# Fitting an antibody to a basic helical surface

How can an antibody grip a surface where lysines and arginines surround exposed tyrosine and leucine side chains? Burying a charge costs favorable interactions with water, so a binder must supply polar partners while also covering the nonpolar patches. The target here is an HTH araC/xylS-type domain-containing protein from the Bacteroidota/Chlorobiota group, possibly a single domain of it.

Target sequence: MTIYQAEINRIKRNCYSNKSRINTVVEARRSIEHSFDKALTLNLLSHHCFTSKYHLLRLFKRYYGQTPTQYLTEKRISIAKELLTNGYNVTDTCYEIGIESPSSFSTLFKMHTGVTPSQ

Starting antibody Fv: VH: DVQLQESGPSLVKPSQTLSLTCSVTGDSISSNLWSWIRKFPGNRLEYMGYVIDPSSTGYNPSLKSRISITRDTSKNQYYLDLNSVTTEDTATYYCANLTLEYWGQGTLVTVSA VL: DIVLTQSPATLSVTPGNSVSLSCRASQSIEDDLHWYQQKSHESPRLLIKYADTLESGIPSRFRGRGRGTRFRLSINSVETEDFGMYFCQQDYSEISTFGGGTKLEIK

All structures and outcomes here are model predictions, untested by experiment. Numbering runs sequentially along each chain, not by an antibody convention. Each variant is compared with the parent sequence, the best design up to that point.

## The heavy-chain loops and their neighbors

What happens when heavy-chain Ile52 goes to Trp and Ser56 to Asp?

Prediction: The variant ranks far lower. In the parent, Ile52 rests against the target's Lys53, Tyr54 and Leu57, and Ser56 hydrogen-bonds to Lys53. The variant has no reliable modelled pose. Tryptophan may be too bulky here, though the mutations are not separated.

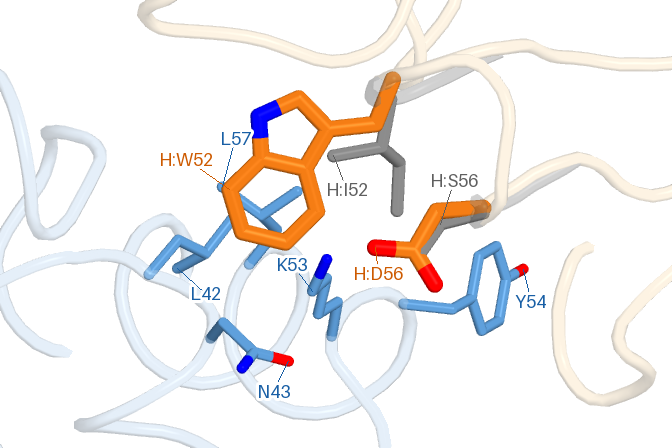
Heavy-chain Ile52 to Trp and Ser56 to Asp, overlaid on the parent's pose near Lys53, Tyr54 and Leu57, with old side chains gray, new ones orange and target residues blue. Here and below, any dashes link polar atoms that lie close in one sampled model; the text goes by what most predictions agree on, which may be fewer bonds.

What about heavy-chain Ile52 to Glu and Leu98 to Tyr, with light-chain Asp32 to Gln?

Prediction: These are expected to hurt greatly, leaving the placement uncertain. Glu52 brings charge to a largely nonpolar contact, Tyr98 enlarges a residue lying against the target's Leu57, Arg58 and Lys61, and Gln32 cannot keep the salt bridges to Arg21, Arg58 and Arg62. Any could be responsible.

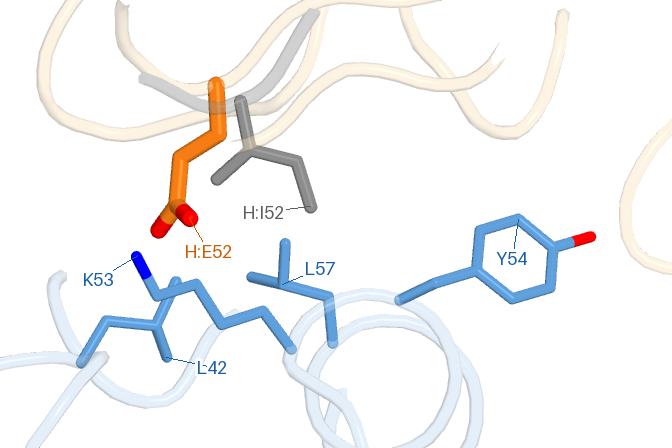
Heavy-chain Ile52 to Glu, overlaid on the parent's pose beside the target's Lys53, Tyr54 and Leu57.

How does heavy-chain Ser31 to Tyr fare with light-chain Tyr92 to Lys?

Prediction: This variant ranks higher and becomes the parent. Tyr31 keeps serine's backbone hydrogen bond to the target's Thr67 and its contact with Thr69, while reaching Gln70, Thr73 and His112, the last with a hydrogen bond. Light-chain Glu94 gains a hydrogen bond to the target's Ser52. Lys92 puts a like charge near Arg21, which Tyr92 only grazed, so the added aromatic coverage seems the likelier benefit.

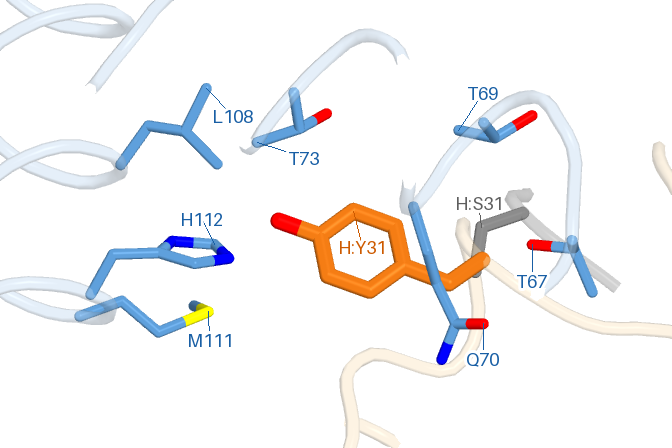
Heavy-chain Ser31 to Tyr among the target's Thr67, Thr69, Gln70, Thr73 and His112.

What follows from heavy-chain Asn32 to Glu and light-chain Tyr50 to Gln?

Prediction: The pair is predicted to diminish binding. Asn32 only brushes the target's Thr67, whereas Glu32 packs against it and forms a salt bridge with Lys61. Gln50 still contacts Arg62. Losing an aromatic ring beside that arginine may outweigh the new bridge, but the contacts do not settle it.

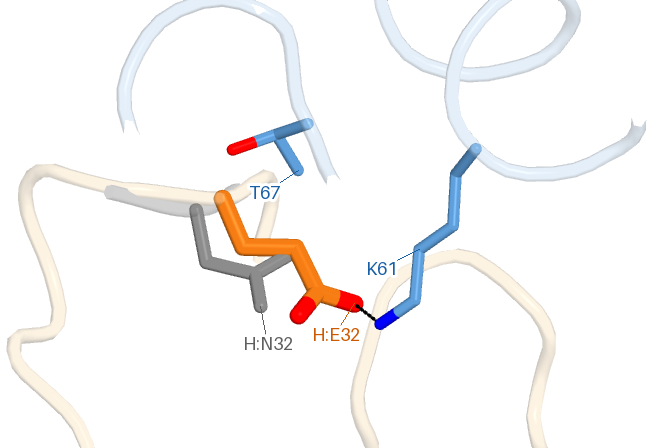
Heavy-chain Asn32 to Glu beside the target's Lys61 and Thr67.

What if heavy-chain Asp27 goes to Leu, Asn32 to Pro and Tyr50 to Arg?

Prediction: A much lower ranking results, with no dependable pose. Asp27 and Asn32 only skim the target's Gln70 and Thr67, while Tyr50 lies against Tyr54. Proline could distort the loop, and arginine trades an aromatic contact for positive charge near a basic surface.

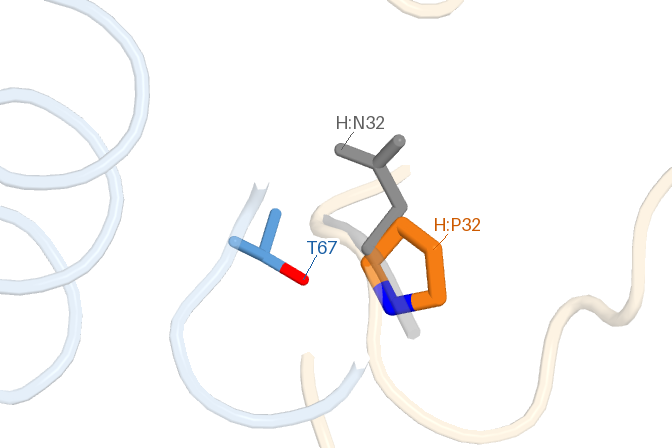
Heavy-chain Asn32 to Pro, overlaid on the parent's pose near the target's Thr67.

And heavy-chain Ile52 to Trp with Leu98 to Glu?

Prediction: Binding is expected to suffer badly, and no clear pose emerges. Both original side chains cover the target's Leu57. Although Leu98 also touches Arg58 and Lys61, glutamate may be a poor substitute for its hydrocarbon surface, and Trp52 may crowd the site.

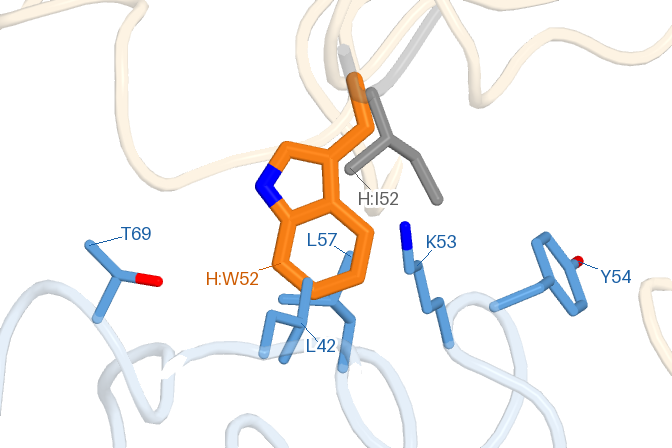
Heavy-chain Ile52 to Trp, overlaid on the parent's pose near the target's Lys53, Tyr54 and Leu57.

## The charged patches around Tyr54

What comes of heavy-chain Leu33 to Gly and Ser56 to Asp, plus light-chain Asp31 to Glu?

Prediction: Together they are predicted to boost binding, and all are carried forward. The longer Glu31 keeps the salt bridge to the target's Arg62 and adds one to Arg21. Asp56 rests against Lys53 in place of serine's hydrogen bond. Gly33 gives up leucine's packing on Tyr54 and most of that on Leu57, but heavy-chain Ile52 and Leu98 now meet Tyr54, and Thr99 replaces Leu98 against Arg58. No mutation can claim sole credit, though tolerance of Asp56 points toward Trp52 as the opening variant's problem.

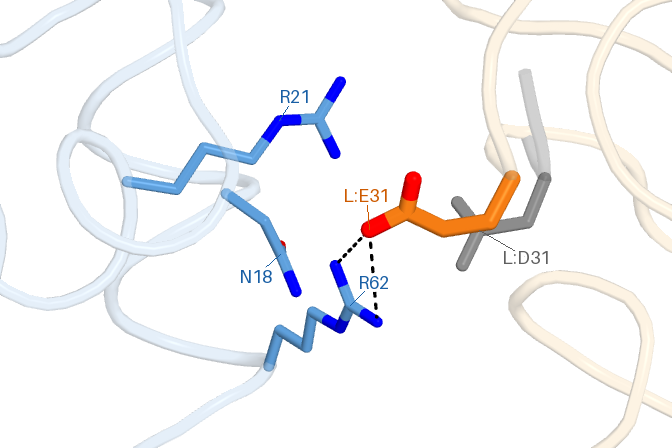
Light-chain Asp31 to Glu near the target's Asn18, Arg21 and Arg62.

How do heavy-chain Tyr102 to Lys and light-chain Glu30 to Gln compare?

Prediction: They rank far below the parent, without a trustworthy pose. Gln30 lacks the charge for Glu30's salt bridge to the target's Arg21. Tyr102 has only a glancing contact with Lys61, but a lysine there could repel it.

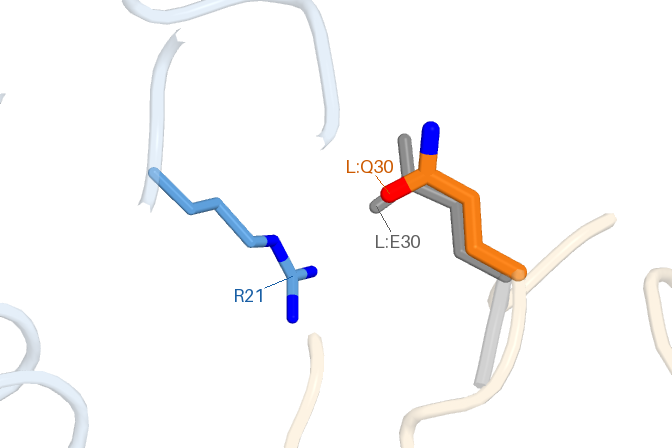
Light-chain Glu30 to Gln, overlaid on the parent's pose beside the target's Arg21.

What about heavy-chain Tyr50 to Arg and Ile52 to Glu, with light-chain Asp32 to Ser?

Prediction: This combination is expected to hurt severely, and its placement is unresolved. Both heavy-chain residues that change lie against the target's Tyr54 and become charged, while Ser32 cannot form salt bridges with Arg21 and Arg58. Either loss is a plausible cause.

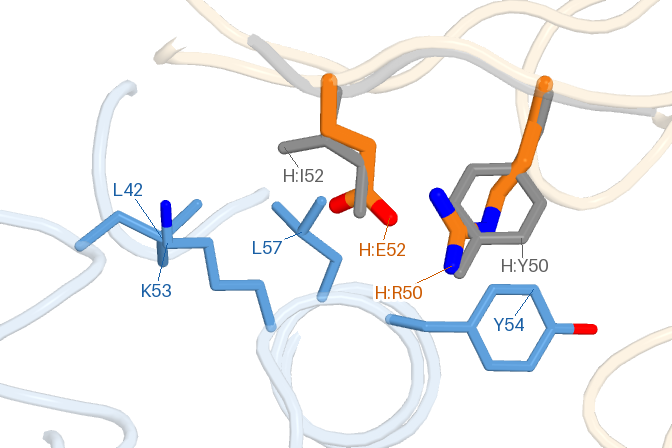
Heavy-chain Tyr50 to Arg and Ile52 to Glu, overlaid on the parent's pose near the target's Lys53, Tyr54 and Leu57.

What happens with heavy-chain Asp53 to Gln and Asp56 to Met?

Prediction: The ranking falls sharply, and the model finds no convincing pose. In the parent, Asp53 forms a salt bridge with the target's Lys53 and Asp56 lies against it. Neutralizing both probably leaves that lysine poorly compensated.

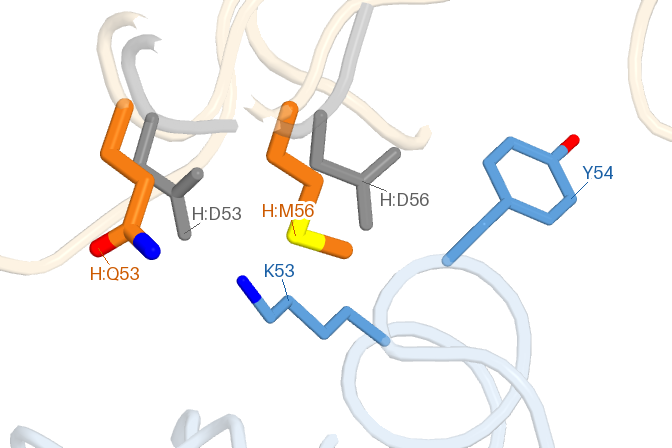
Heavy-chain Asp53 to Gln and Asp56 to Met, overlaid on the parent's pose by the target's Lys53 and Tyr54.

What is the effect of heavy-chain Asn32 to Asp with light-chain Glu31 to Asp?

Prediction: The variant ranks about level, so the parent stays. Heavy-chain Asp32 turns faint contacts into a salt bridge with the target's Lys61 and packing on Thr67. Light-chain Asp31 still bridges Arg21 and Arg62 but loses packing against Arg62. The effects may cancel, or both may be small.

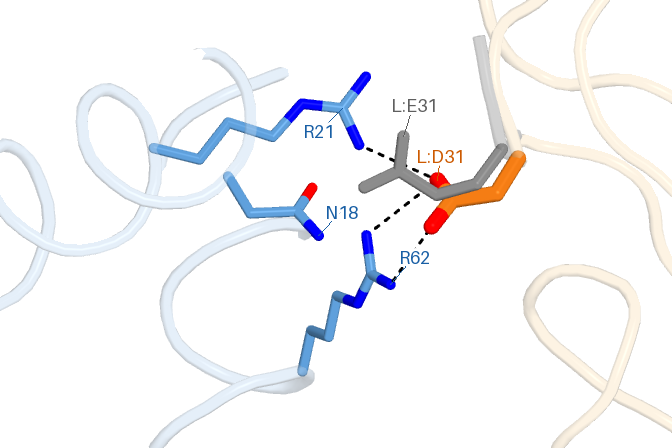
Light-chain Glu31 to Asp near the target's Arg21 and Arg62.

How does heavy-chain Tyr50 to Trp fare with Ile52 to Leu?

Prediction: Expected binding is essentially unchanged, and neither mutation is kept. Trp50 still covers the target's Tyr54. Leu52 retains Lys53 and Tyr54 but loses Leu57, while heavy-chain Asp56 gains a salt bridge to Lys53. Preserving aromatic and aliphatic character appears to be tolerated.

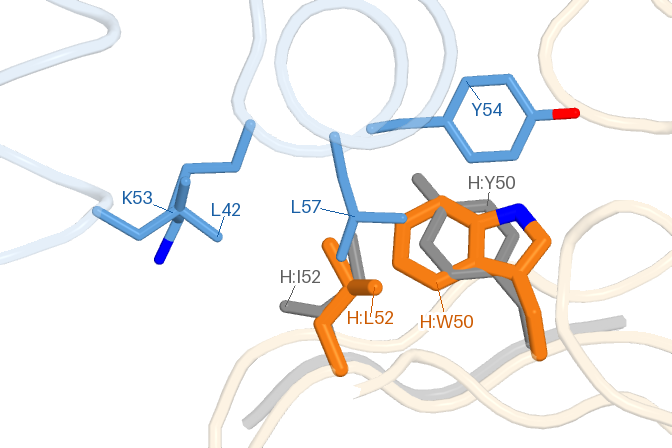
Heavy-chain Tyr50 to Trp and Ile52 to Leu beside the target's Lys53, Tyr54 and Leu57.

What if heavy-chain Asp53 goes to Glu, with light-chain Glu30 to Arg and Tyr50 to Trp?

Prediction: Binding is predicted to diminish greatly, with no settled pose. Charge reversal opposite the target's Arg21 is the obvious suspect. However, the longer acid at Lys53 and the larger ring at Arg62 could also disturb the parent's salt bridge and packing.

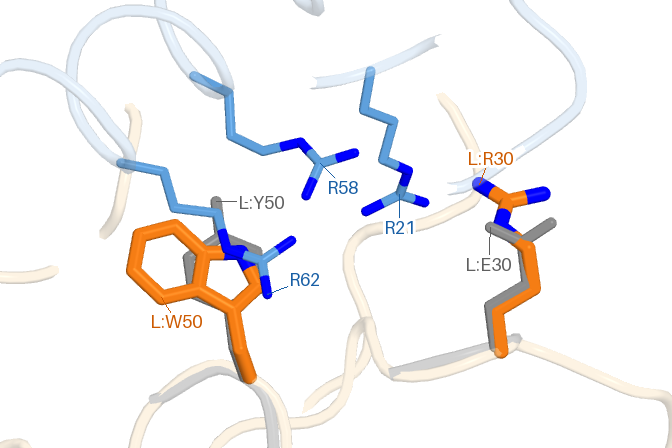
Light-chain Glu30 to Arg and Tyr50 to Trp, overlaid on the parent's pose near the target's Arg21, Arg58 and Arg62.

## The edge around Thr67

What follows from heavy-chain Tyr31 to Asn and Asp56 to Ser, with light-chain Glu31 to Asp?

Prediction: This variant ranks lower. Asn31 keeps the backbone hydrogen bond to the target's Thr67 and touches Gln70, but loses Thr69 and Thr73. Ser56 hardly reaches Lys53, and Asp31 keeps its salt bridges without packing on Arg62. Reduced coverage at all these sites may contribute.

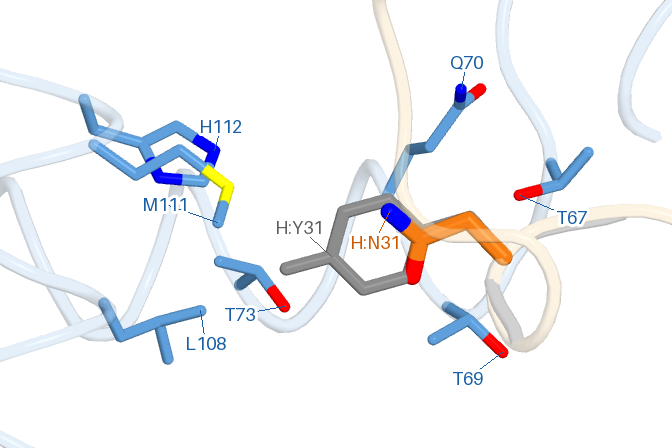
Heavy-chain Tyr31 to Asn near the target's Thr67, Thr69, Gln70 and Thr73.

And heavy-chain Asn32 to Asp with Gly58 to Asn?

Prediction: The pair is expected to help, and both mutations are kept. Asp32 again replaces marginal contacts with a salt bridge to the target's Lys61 and packing on Thr67. Neither Gly58 nor Asn58 makes steady target contact, yet light-chain Asp91 and Ser93 gain backbone hydrogen bonds to Tyr54. Asn58 may act indirectly, and since Asp32 also appears in a level-ranking variant, the bridge alone is not established as the cause.

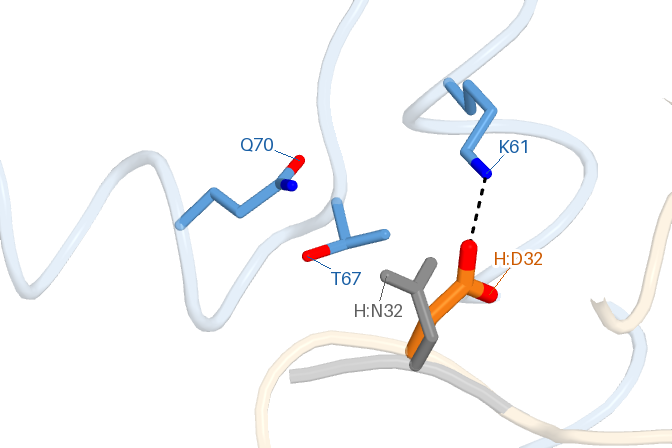
Heavy-chain Asn32 to Asp near the target's Lys61, Thr67 and Gln70.

## What the target wants

That last variant is the overall best, ranking far above the start with a confidently modelled interface. It carries heavy-chain Tyr31, Asp32, Gly33, Asp56 and Asn58, and light-chain Glu31 and Lys92.

Final sequence: VH: DVQLQESGPSLVKPSQTLSLTCSVTGDSISYDGWSWIRKFPGNRLEYMGYVIDPSDTNYNPSLKSRISITRDTSKNQYYLDLNSVTTEDTATYYCANLTLEYWGQGTLVTVSA VL: DIVLTQSPATLSVTPGNSVSLSCRASQSIEEDLHWYQQKSHESPRLLIKYADTLESGIPSRFRGRGRGTRFRLSINSVETEDFGMYFCQQDKSEISTFGGGTKLEIK

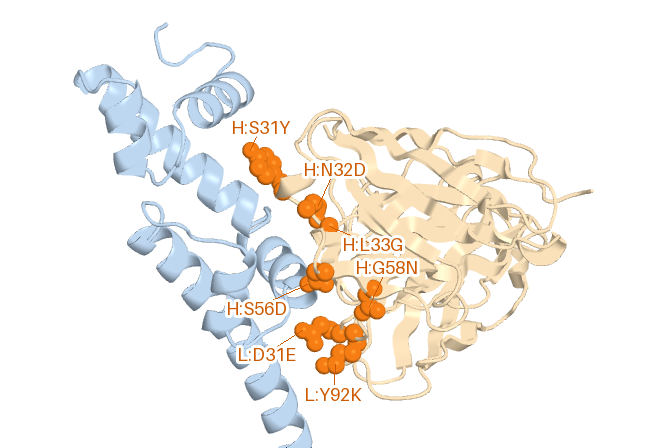
The final complex, with the target pale blue, the binder pale orange and side chains that differ from the start as orange spheres.

The predictions favor a nonpolar center over the target's Tyr54 and Leu57: an aromatic at heavy-chain 50, isoleucine or leucine at 52, and leucine at 98. They also favor tyrosine at heavy-chain 31, spread across Thr69, Gln70, Thr73 and His112, and tyrosine at light-chain 50 beside Arg62.

Around that center, they favor acids. Heavy-chain Asp53 and Asp56 face Lys53, heavy-chain Asp32 and Glu101 meet Lys61, and light-chain Glu30, Glu31, Asp32 and Asp91 serve Arg21, Arg58 and Arg62.

Because every variant combines mutations, the warnings are inferences. The predictions argue against tryptophan at heavy-chain 52, charged side chains at heavy-chain 50, 52 or 98, and neutralizing or reversing the acids that pair with Lys53, Arg21 and Arg58.